# Mutating a nanobody against SecB

The target is the preprotein translocase subunit SecB, or possibly one domain of it, from an unclassified member of Candidatus Altiarchaeales.

Target sequence: MPVINVRITNINGNRNEKAKIKDNIEIKSNFRIVSTKMEKDNSGENLLRVNFSFDVQYNPSVGDIELKGYLLYKSPDLNKLVKESDDKITLEPDIIKEISTVILRESLLESSMIARKLRLPVPIRLPEITAKFQATEFAKAS

Starting nanobody: QVQLVESGGGLVQAGGSLRLSCAASGSTSNIILMGWYRQAPGKQRELVAAITFQSSIYYADSVKGRFTLSRDNAKNTVYLQMNSLKPEDTAVYYCNVFQFDDYWGQGTQVTVSS

Backbone model:
């Protein structure tokens, strides 16, 4: 797989214990690719280092979560997927899709664990069991 | 789930212009890419233009300088301004959103007459 390392390097989570939670908490999440850098592995092959951040805001003023991390991307065709100029690295759409999917998947999982520790809702939509309009009988325990 | 509503296609003479729009609704947090693909009869669907979550824009070589992609973040809407249209731009244009998977609009026909 082209993504070979994903590391969360900083975790910050806060819950406002004085916040009144009446009806709904609005959950907004966002990720950013903060910077990228071309590197070489021990064998001299090209790697792309991608530094990222991910945040979750629990509105209004209920809490927040912030993650920072990096990943390494390795591909034999890296020079075709990445265009480097004076002070920019430009990524082709397919590599952006792949990298961003990994960042989001890992960040949503990690932030969900943090949210549970802070008694905040998980920032992932979990499946729901929809009630039907049919009564179901169960045996009484004896 | 993401729902896409497209508009703006039609018939136009060569050298003319059209503007396509696509509004995304539903579960729109963490959209990675928004943009447009097109498919001419007998050909494979091809990427025309895409904008990333950090506002970087990609254009296919065949449309650079003629097409302009823009986004209104408040409305989760992308616009494709198509200028200097050529008969070879004739295709069904599909709005696309990538969010872990691809979501597609129903397509809008663009026909460029010579």
């Amino acid at each position: 797989m082209p993504v070979i390392n994903v590391r969360i390097t900083n975790i910050n989570g806060n819950r406002n214990e004085k916040a009144k939670i009446k009806d709904n908490i609005e959950i907004k999440s966002n990720f950013r690719i903060v910077s990228t850098k071309m590197e070489k592995d021990n064998s001299g092959e090209n790697l792309l280092r991608v530094n990222f951040s991910f945040d979750v805001q629990y509105n209004p003023s209920v809490g927040d979560i912030e993650l920072k991390g990096y990943l390494l991307y390795k591909s034999p065709d890296l020079n075709k997927l990445v265009k480097e100029s004076d002070d920019k690295i430009t990524l082709e759409p397919d590599i952006i899709k792949e990298i961003s999917t990994v960042i989001l998947r890992e960040s949503l999982l990690e932030s969900s664990m943090i949210a549970r520790k802070l008694r905040l809702p998980v920032p992932i939509r979990l499946p729901e069991i929809t009630a039907k309009f049919q009564a179901t009988e169960f045996a009484k325990a004896s | 789930q993401v729902q896409l509503v497209e508009s703006g296609g039609g018939l136009v003479q060569a050298g003319g212009s059209l503007r396509l729009s696509c509004a995304a609704s539903g579960s729109t947090s963490n959209i990675i890419l928004m943009g447009w693909y097109r498919q001419a009869p007998g050909k494979q669907r091809e990427l025309v233009a895409a904008i990333t979550f950090q506002s970087s824009i990609y254009y296919a070589d065949s449309v650079k300088g003629r097409f302009t992609l823009s986004r209104d973040n408040a409305k989760n809407t992308v616009y494709l301004q198509m200028n200097s249209l050529k008969p070879e731009d004739t295709a069904v244009y599909y709005c696309n959103v990538f969010q872990f998977d691809d979501y597609w609009g129903q397509g809008t026909q663009v026909t460029v007459s010579s």

The site combines a helical face (Pro93 to Leu108) with strand residues (Ser29 to Ile33, and Phe54) and Glu92 in a loop. Numbering is sequential along each chain, with no antibody scheme.

All structures and effects on binding are computational predictions, not measurements. Each variant adds one mutation to the best design so far, the incumbent, and replaces it only if predicted binding improves.

## Phe98→Tyr

In the binder's CDR3, Phe98 rests against target Lys97. What does a hydroxyl add? Predicted binding is unchanged. Tyr98 keeps the contact and hydrogen-bonds to target Thr101, which may only repay the cost of shedding water.

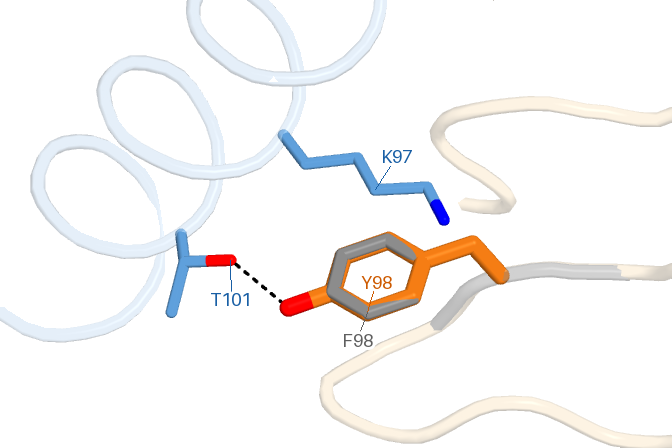
Phe98→Tyr beside target Lys97 and Thr101, with the old side chain gray, the new orange and target residues blue. Each close-up shows one of several predicted models, with close polar atoms joined by dashes; the text counts only contacts that most of the models share.

## Tyr58→Ser

Binder Tyr58, in CDR2, lies against target Pro93. How does a small side chain compare? It is predicted to impair binding. Ser58 hardly reaches the proline, and binder Leu47 loses contact with it too, probably leaving this nonpolar patch poorly covered.

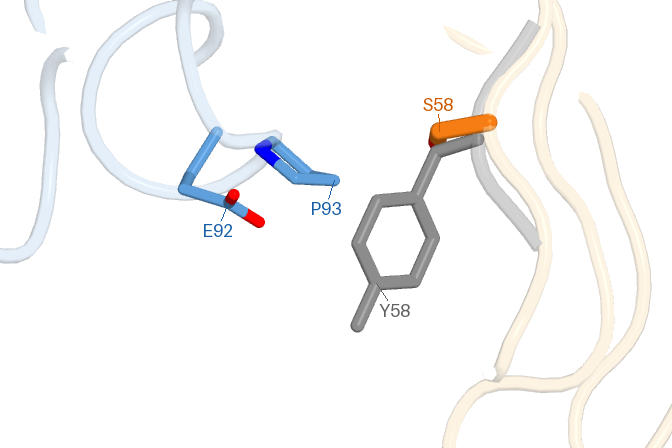
Tyr58→Ser beside target Glu92 and Pro93.

## Phe53→Trp

Also in CDR2, Phe53 lies across target Phe31, Arg32 and Ile33. What follows from enlarging its ring? The change is predicted to be harmless. Trp53 hydrogen-bonds to the Phe31 backbone, but the binder shifts and its Asn30 and Thr52 lose their contacts, so gains and losses may cancel.

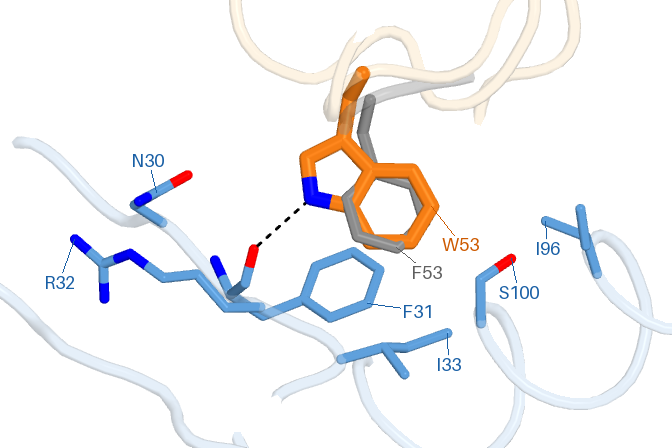
Phe53→Trp with target residues including Phe31, Arg32 and Ile33.

## Tyr58→Phe

Does the hydroxyl of binder Tyr58 matter where it meets target Pro93? Without it, predicted binding stays about the same. Phe58 still covers the proline, suggesting that the ring does the work.

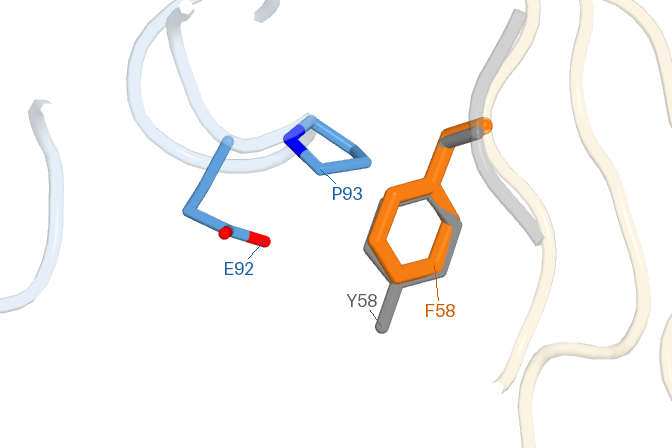
Tyr58→Phe beside target Glu92 and Pro93.

## Asn30→Leu

In CDR1, binder Asn30 hydrogen-bonds to target Ser29 and touches target Leu104. What if it becomes nonpolar? Predicted binding is improved, and this variant becomes the incumbent. Leu30 gives up the hydrogen bond but nestles against target Ser29, Asn30, Leu104 and Leu108. Burying hydrocarbon beside the helix's leucines is probably worth more than the polar bond.

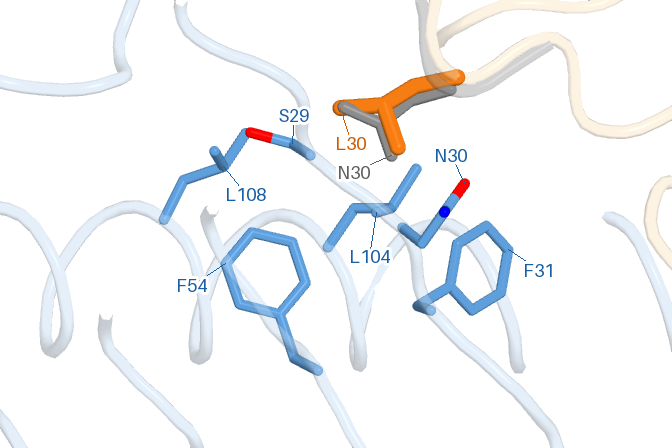
Asn30→Leu with target residues including Ser29, Leu104 and Leu108.

## Ser27→Tyr

Ser27 in CDR1 only grazes target Arg125. How does a large aromatic fare there? It brings a predicted loss. Tyr27 finds no lasting partner, and binder Phe100 loses a contact with target Arg105, so the harm may be indirect.

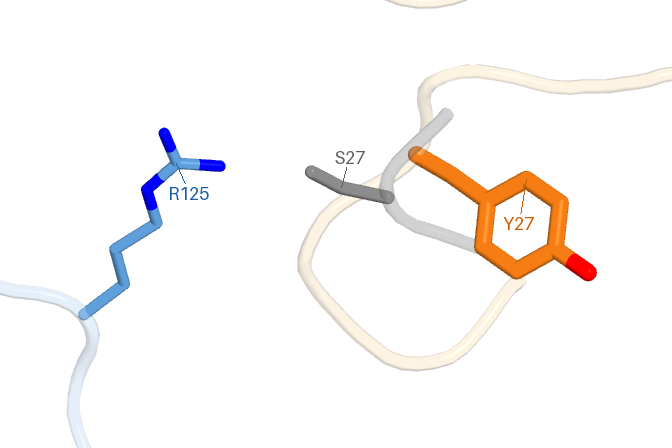
Ser27→Tyr near target Arg125.

## Phe53→Asn

Can a small amide replace binder Phe53 against target Phe31, Arg32 and Ile33? It is predicted to improve binding, and Asn53 joins Leu30 in the incumbent. Asn53 trades broad packing for a hydrogen bond to the Phe31 backbone. Tryptophan also reaches that backbone, so the advantage may lie in bonding without the bulk that shifts the binder.

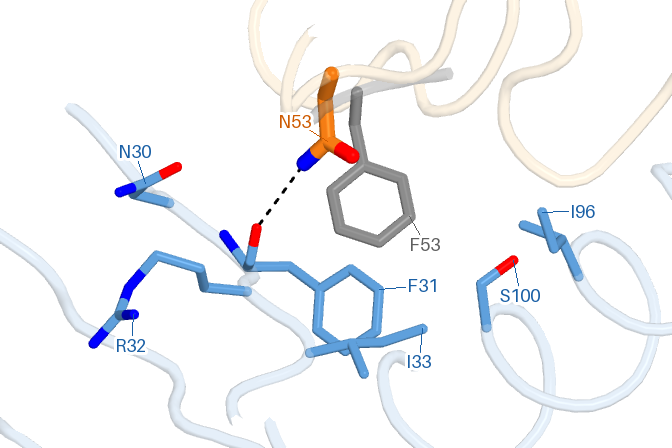
Phe53→Asn with target residues including Phe31, Arg32 and Ile33.

## Leu30→Pro

Binder Leu30 now touches target Ser29, Leu104 and Leu108. What does proline do in its place? Predicted binding is reduced. Pro30 keeps Ser29 and Leu104 and meets target Phe31, but misses Leu108. Its shorter reach or rigid backbone may be responsible.

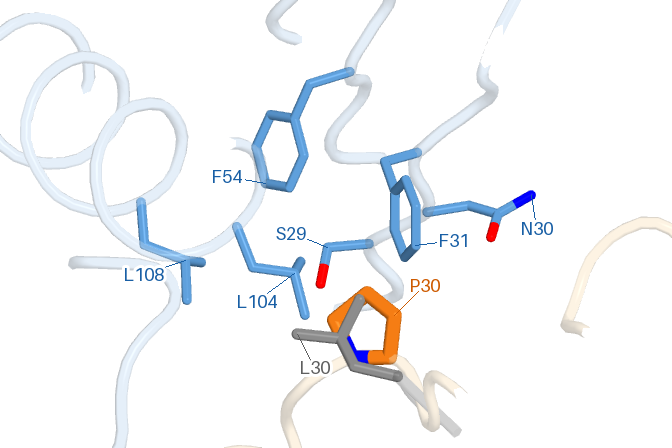
Leu30→Pro with target residues including Phe31, Leu104 and Leu108.

## Thr52→Ser

In the incumbent, CDR2's Thr52 just brushes target Ile96. Does removing its methyl group matter? The mutation is predicted to be harmful. Ser52 has no stable contact with the target. So faint a contact explains little, though threonine's branch may also steady the loop.

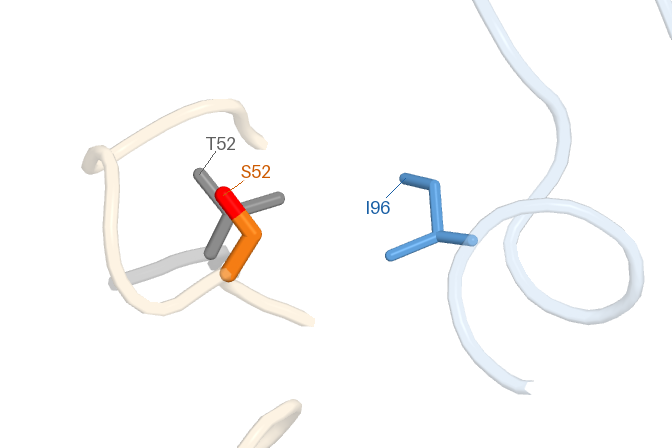
Thr52→Ser near target Ile96.

## Gln99→Lys

Gln99 in CDR3 makes no lasting contact with the target. What comes of a positive charge here? The result is a predicted gain, and Lys99 is carried forward. It too has no stable partner. Elsewhere, binder Leu30 picks up target Asn30 and Phe54, while binder Thr52 replaces binder Leu33 against target Ile96. The effect seems indirect, and the contacts do not reveal its cause.

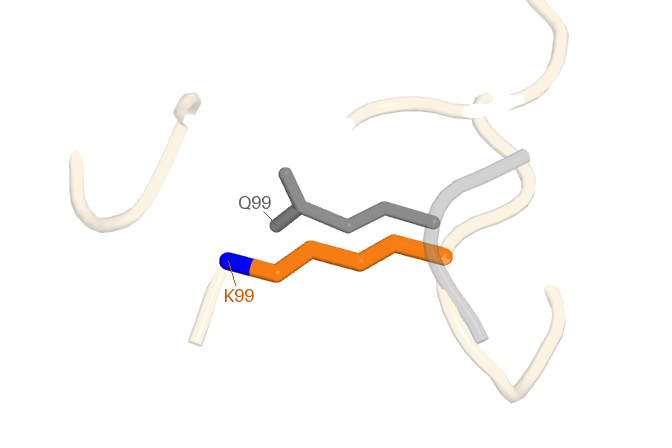
Gln99→Lys, with no target residue close enough to draw.

## Tyr58→Ser in the new incumbent

Binder Tyr58 still leans on target Pro93. Does serine behave differently in this background? Predicted binding is again reduced. Ser58 does touch the proline this time, but binder Thr52 and Asn53 lose their packing against target Ile96 and Phe31, respectively. The ring may help seat all of CDR2.

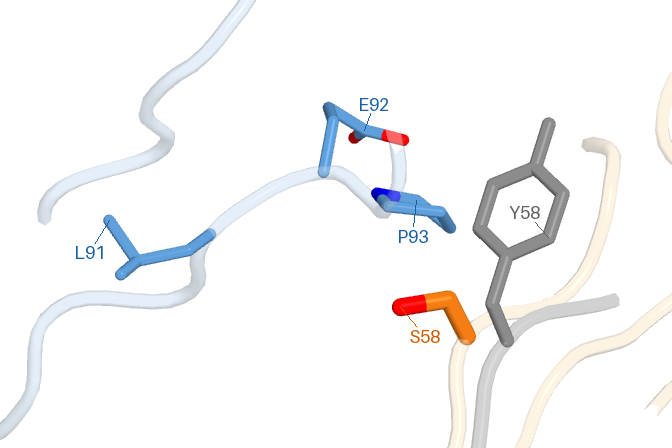
Tyr58→Ser beside target Leu91, Glu92 and Pro93.

## Phe98→Val

Will a smaller nonpolar residue serve where binder Phe98 meets target Lys97? The predicted loss is large. Val98 still touches the lysine, but binder Leu33 no longer does, and framework Tyr37 loses its hydrogen bond to it. An aromatic ring, which tyrosine also supplies, probably holds Lys97 among these partners.

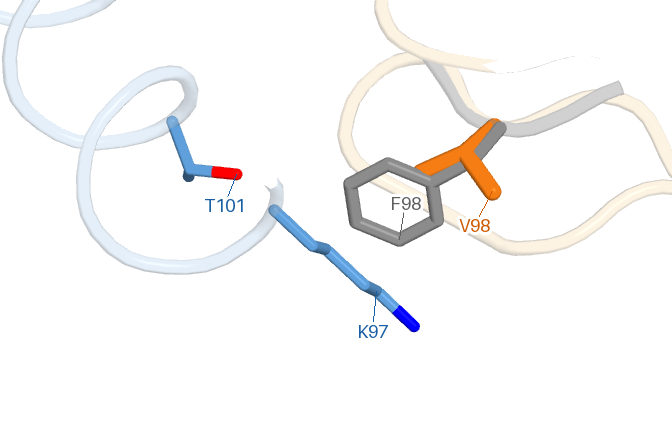
Phe98→Val beside target Lys97 and Thr101.

## Ile31→Val

Binder Ile31, in CDR1, only skims target Phe31. What happens when it is shortened? Predicted binding is unchanged. Val31 makes the same glancing contact, so the missing methyl apparently contributes little.

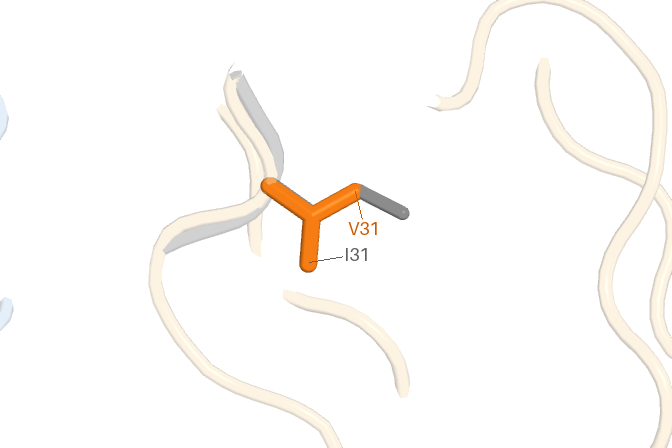
Ile31→Val, with no target residue close enough to draw.

## Phe100→Gln

Phe100 in CDR3 sits on target Thr101 and Leu104. How does a flexible amide compare? It is predicted to impair binding. Gln100 makes no stable contact, probably because this largely nonpolar stretch of helix offers an amide little.

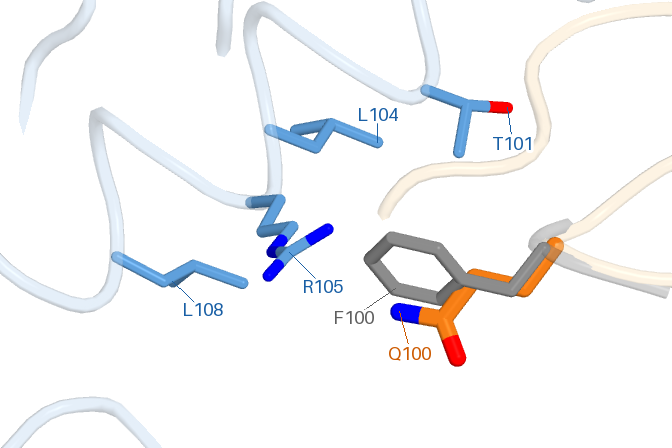
Phe100→Gln beside target Thr101, Leu104, Arg105 and Leu108.

## Asn53→Arg

Binder Asn53 touches target Phe31 and hydrogen-bonds to its backbone. What does a long, charged side chain do here? Predicted binding is reduced. Arg53 still touches Phe31 but bonds to target Asn30 instead, and binder Tyr37 loses its bond to target Lys97. Arginine may be too long to make the backbone bond.

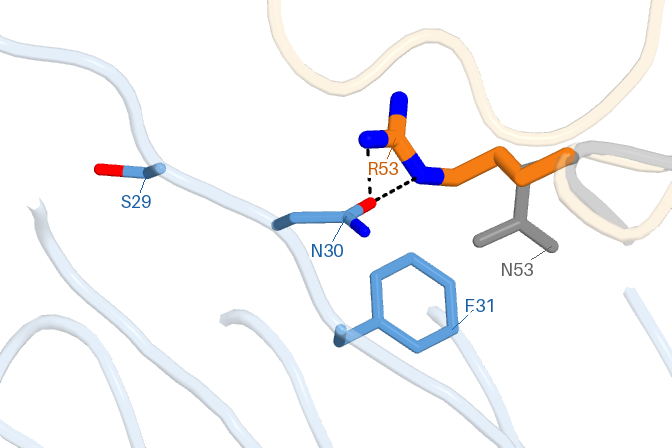
Asn53→Arg beside target Ser29, Asn30 and Phe31.

## Ile32→Tyr

Ile32 in CDR1 bridges strand and helix, touching target Phe31, Ser100 and Leu104. Does a larger residue suit this spot? Tyrosine is predicted to be harmful. It keeps Phe31 but trades the others for target Ile33 and Ile96, while binder Asn53 loses its hold on Phe31. Despite new contacts elsewhere, the bulk seems to disturb the fit along the strand.

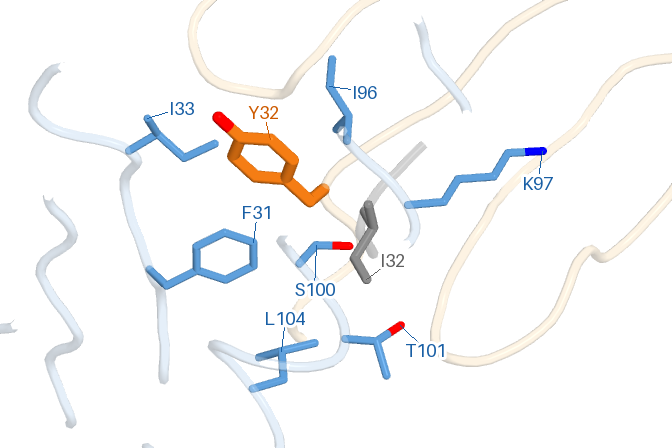
Ile32→Tyr with target residues including Phe31, Ile33, Ile96, Ser100 and Leu104.

## Leu30→Gln

Binder Leu30 contacts target Ser29, Asn30, Phe54, Leu104 and Leu108. What about a polar residue of similar size? Predicted binding is greatly reduced. Gln30 hydrogen-bonds to the side chain and backbone of Ser29 but gives up the packing. As with asparagine, polar bonds appear a poor substitute for filling this hydrophobic patch.

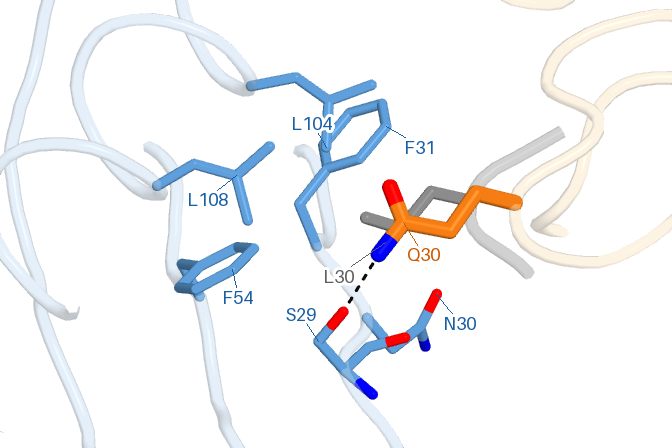
Leu30→Gln with target residues including Ser29, Phe54, Leu104 and Leu108.

## Ile31→Thr

Does polarity matter at binder Ile31, which scarcely reaches target Phe31? Threonine is predicted to be harmless. Its contact is just as faint, which, with the valine result, suggests a tolerant position.

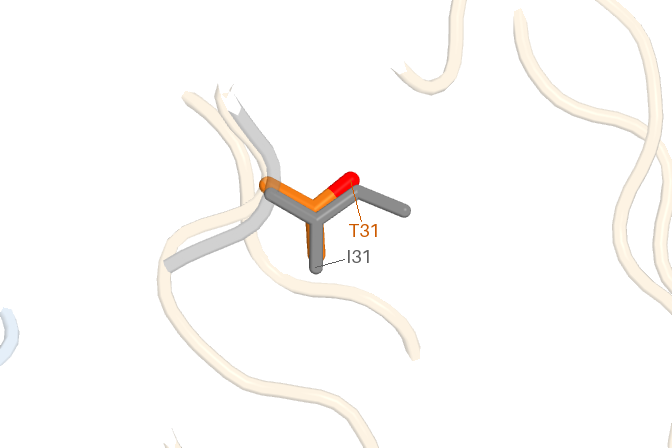
Ile31→Thr, with no target residue close enough to draw.

## What the predictions favor

The best design carries Asn30→Leu, Phe53→Asn and Gln99→Lys. Its predicted binding is greatly improved over the start, and its interface is modelled with confidence.

Final nanobody: QVQLVESGGGLVQAGGSLRLSCAASGSTSLIILMGWYRQAPGKQRELVAAITNQSSIYYADSVKGRFTLSRDNAKNTVYLQMNSLKPEDTAVYYCNVFKFDDYWGQGTQVTVSS

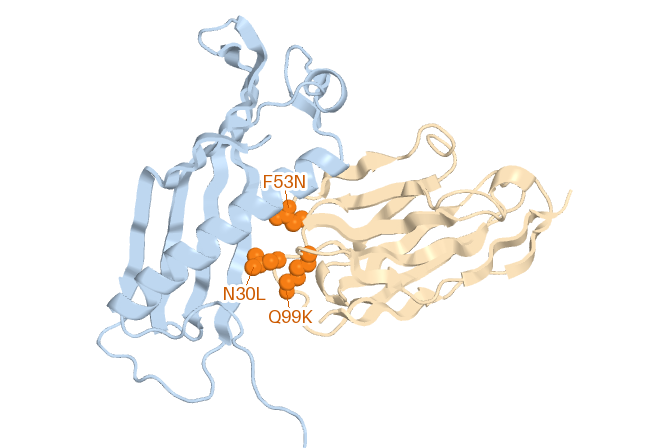
The final complex, with the target pale blue, the binder pale orange and the mutated side chains as orange spheres.

Between the target's strand and helix, the predictions favor aliphatic side chains: binder Leu30 against target Phe54, Leu104 and Leu108, and binder Ile32 against target Phe31 and Leu104. Along the strand they favor amides, with binder Asn53 and Gln54 bonding to the backbone of target Phe31 and Ile33, although Gln54 is untested by mutation.

On the helix they favor aromatic rings: binder position 58 on target Pro93, 98 on Lys97, and 100 on Thr101 and Leu104. Binder Leu33, Tyr37 and Asp102 further surround Lys97 with packing, a hydrogen bond and a salt bridge. Binder Thr52 and Lys99 are preferred for less clear reasons.

In the binder, the predictions argue against polar residues or proline at 30, tyrosine at 27 or 32, arginine at 53, and removing the rings that face the helix. An added hydrogen bond does not by itself promise a predicted gain, least of all where it replaces hydrophobic packing near target Leu104.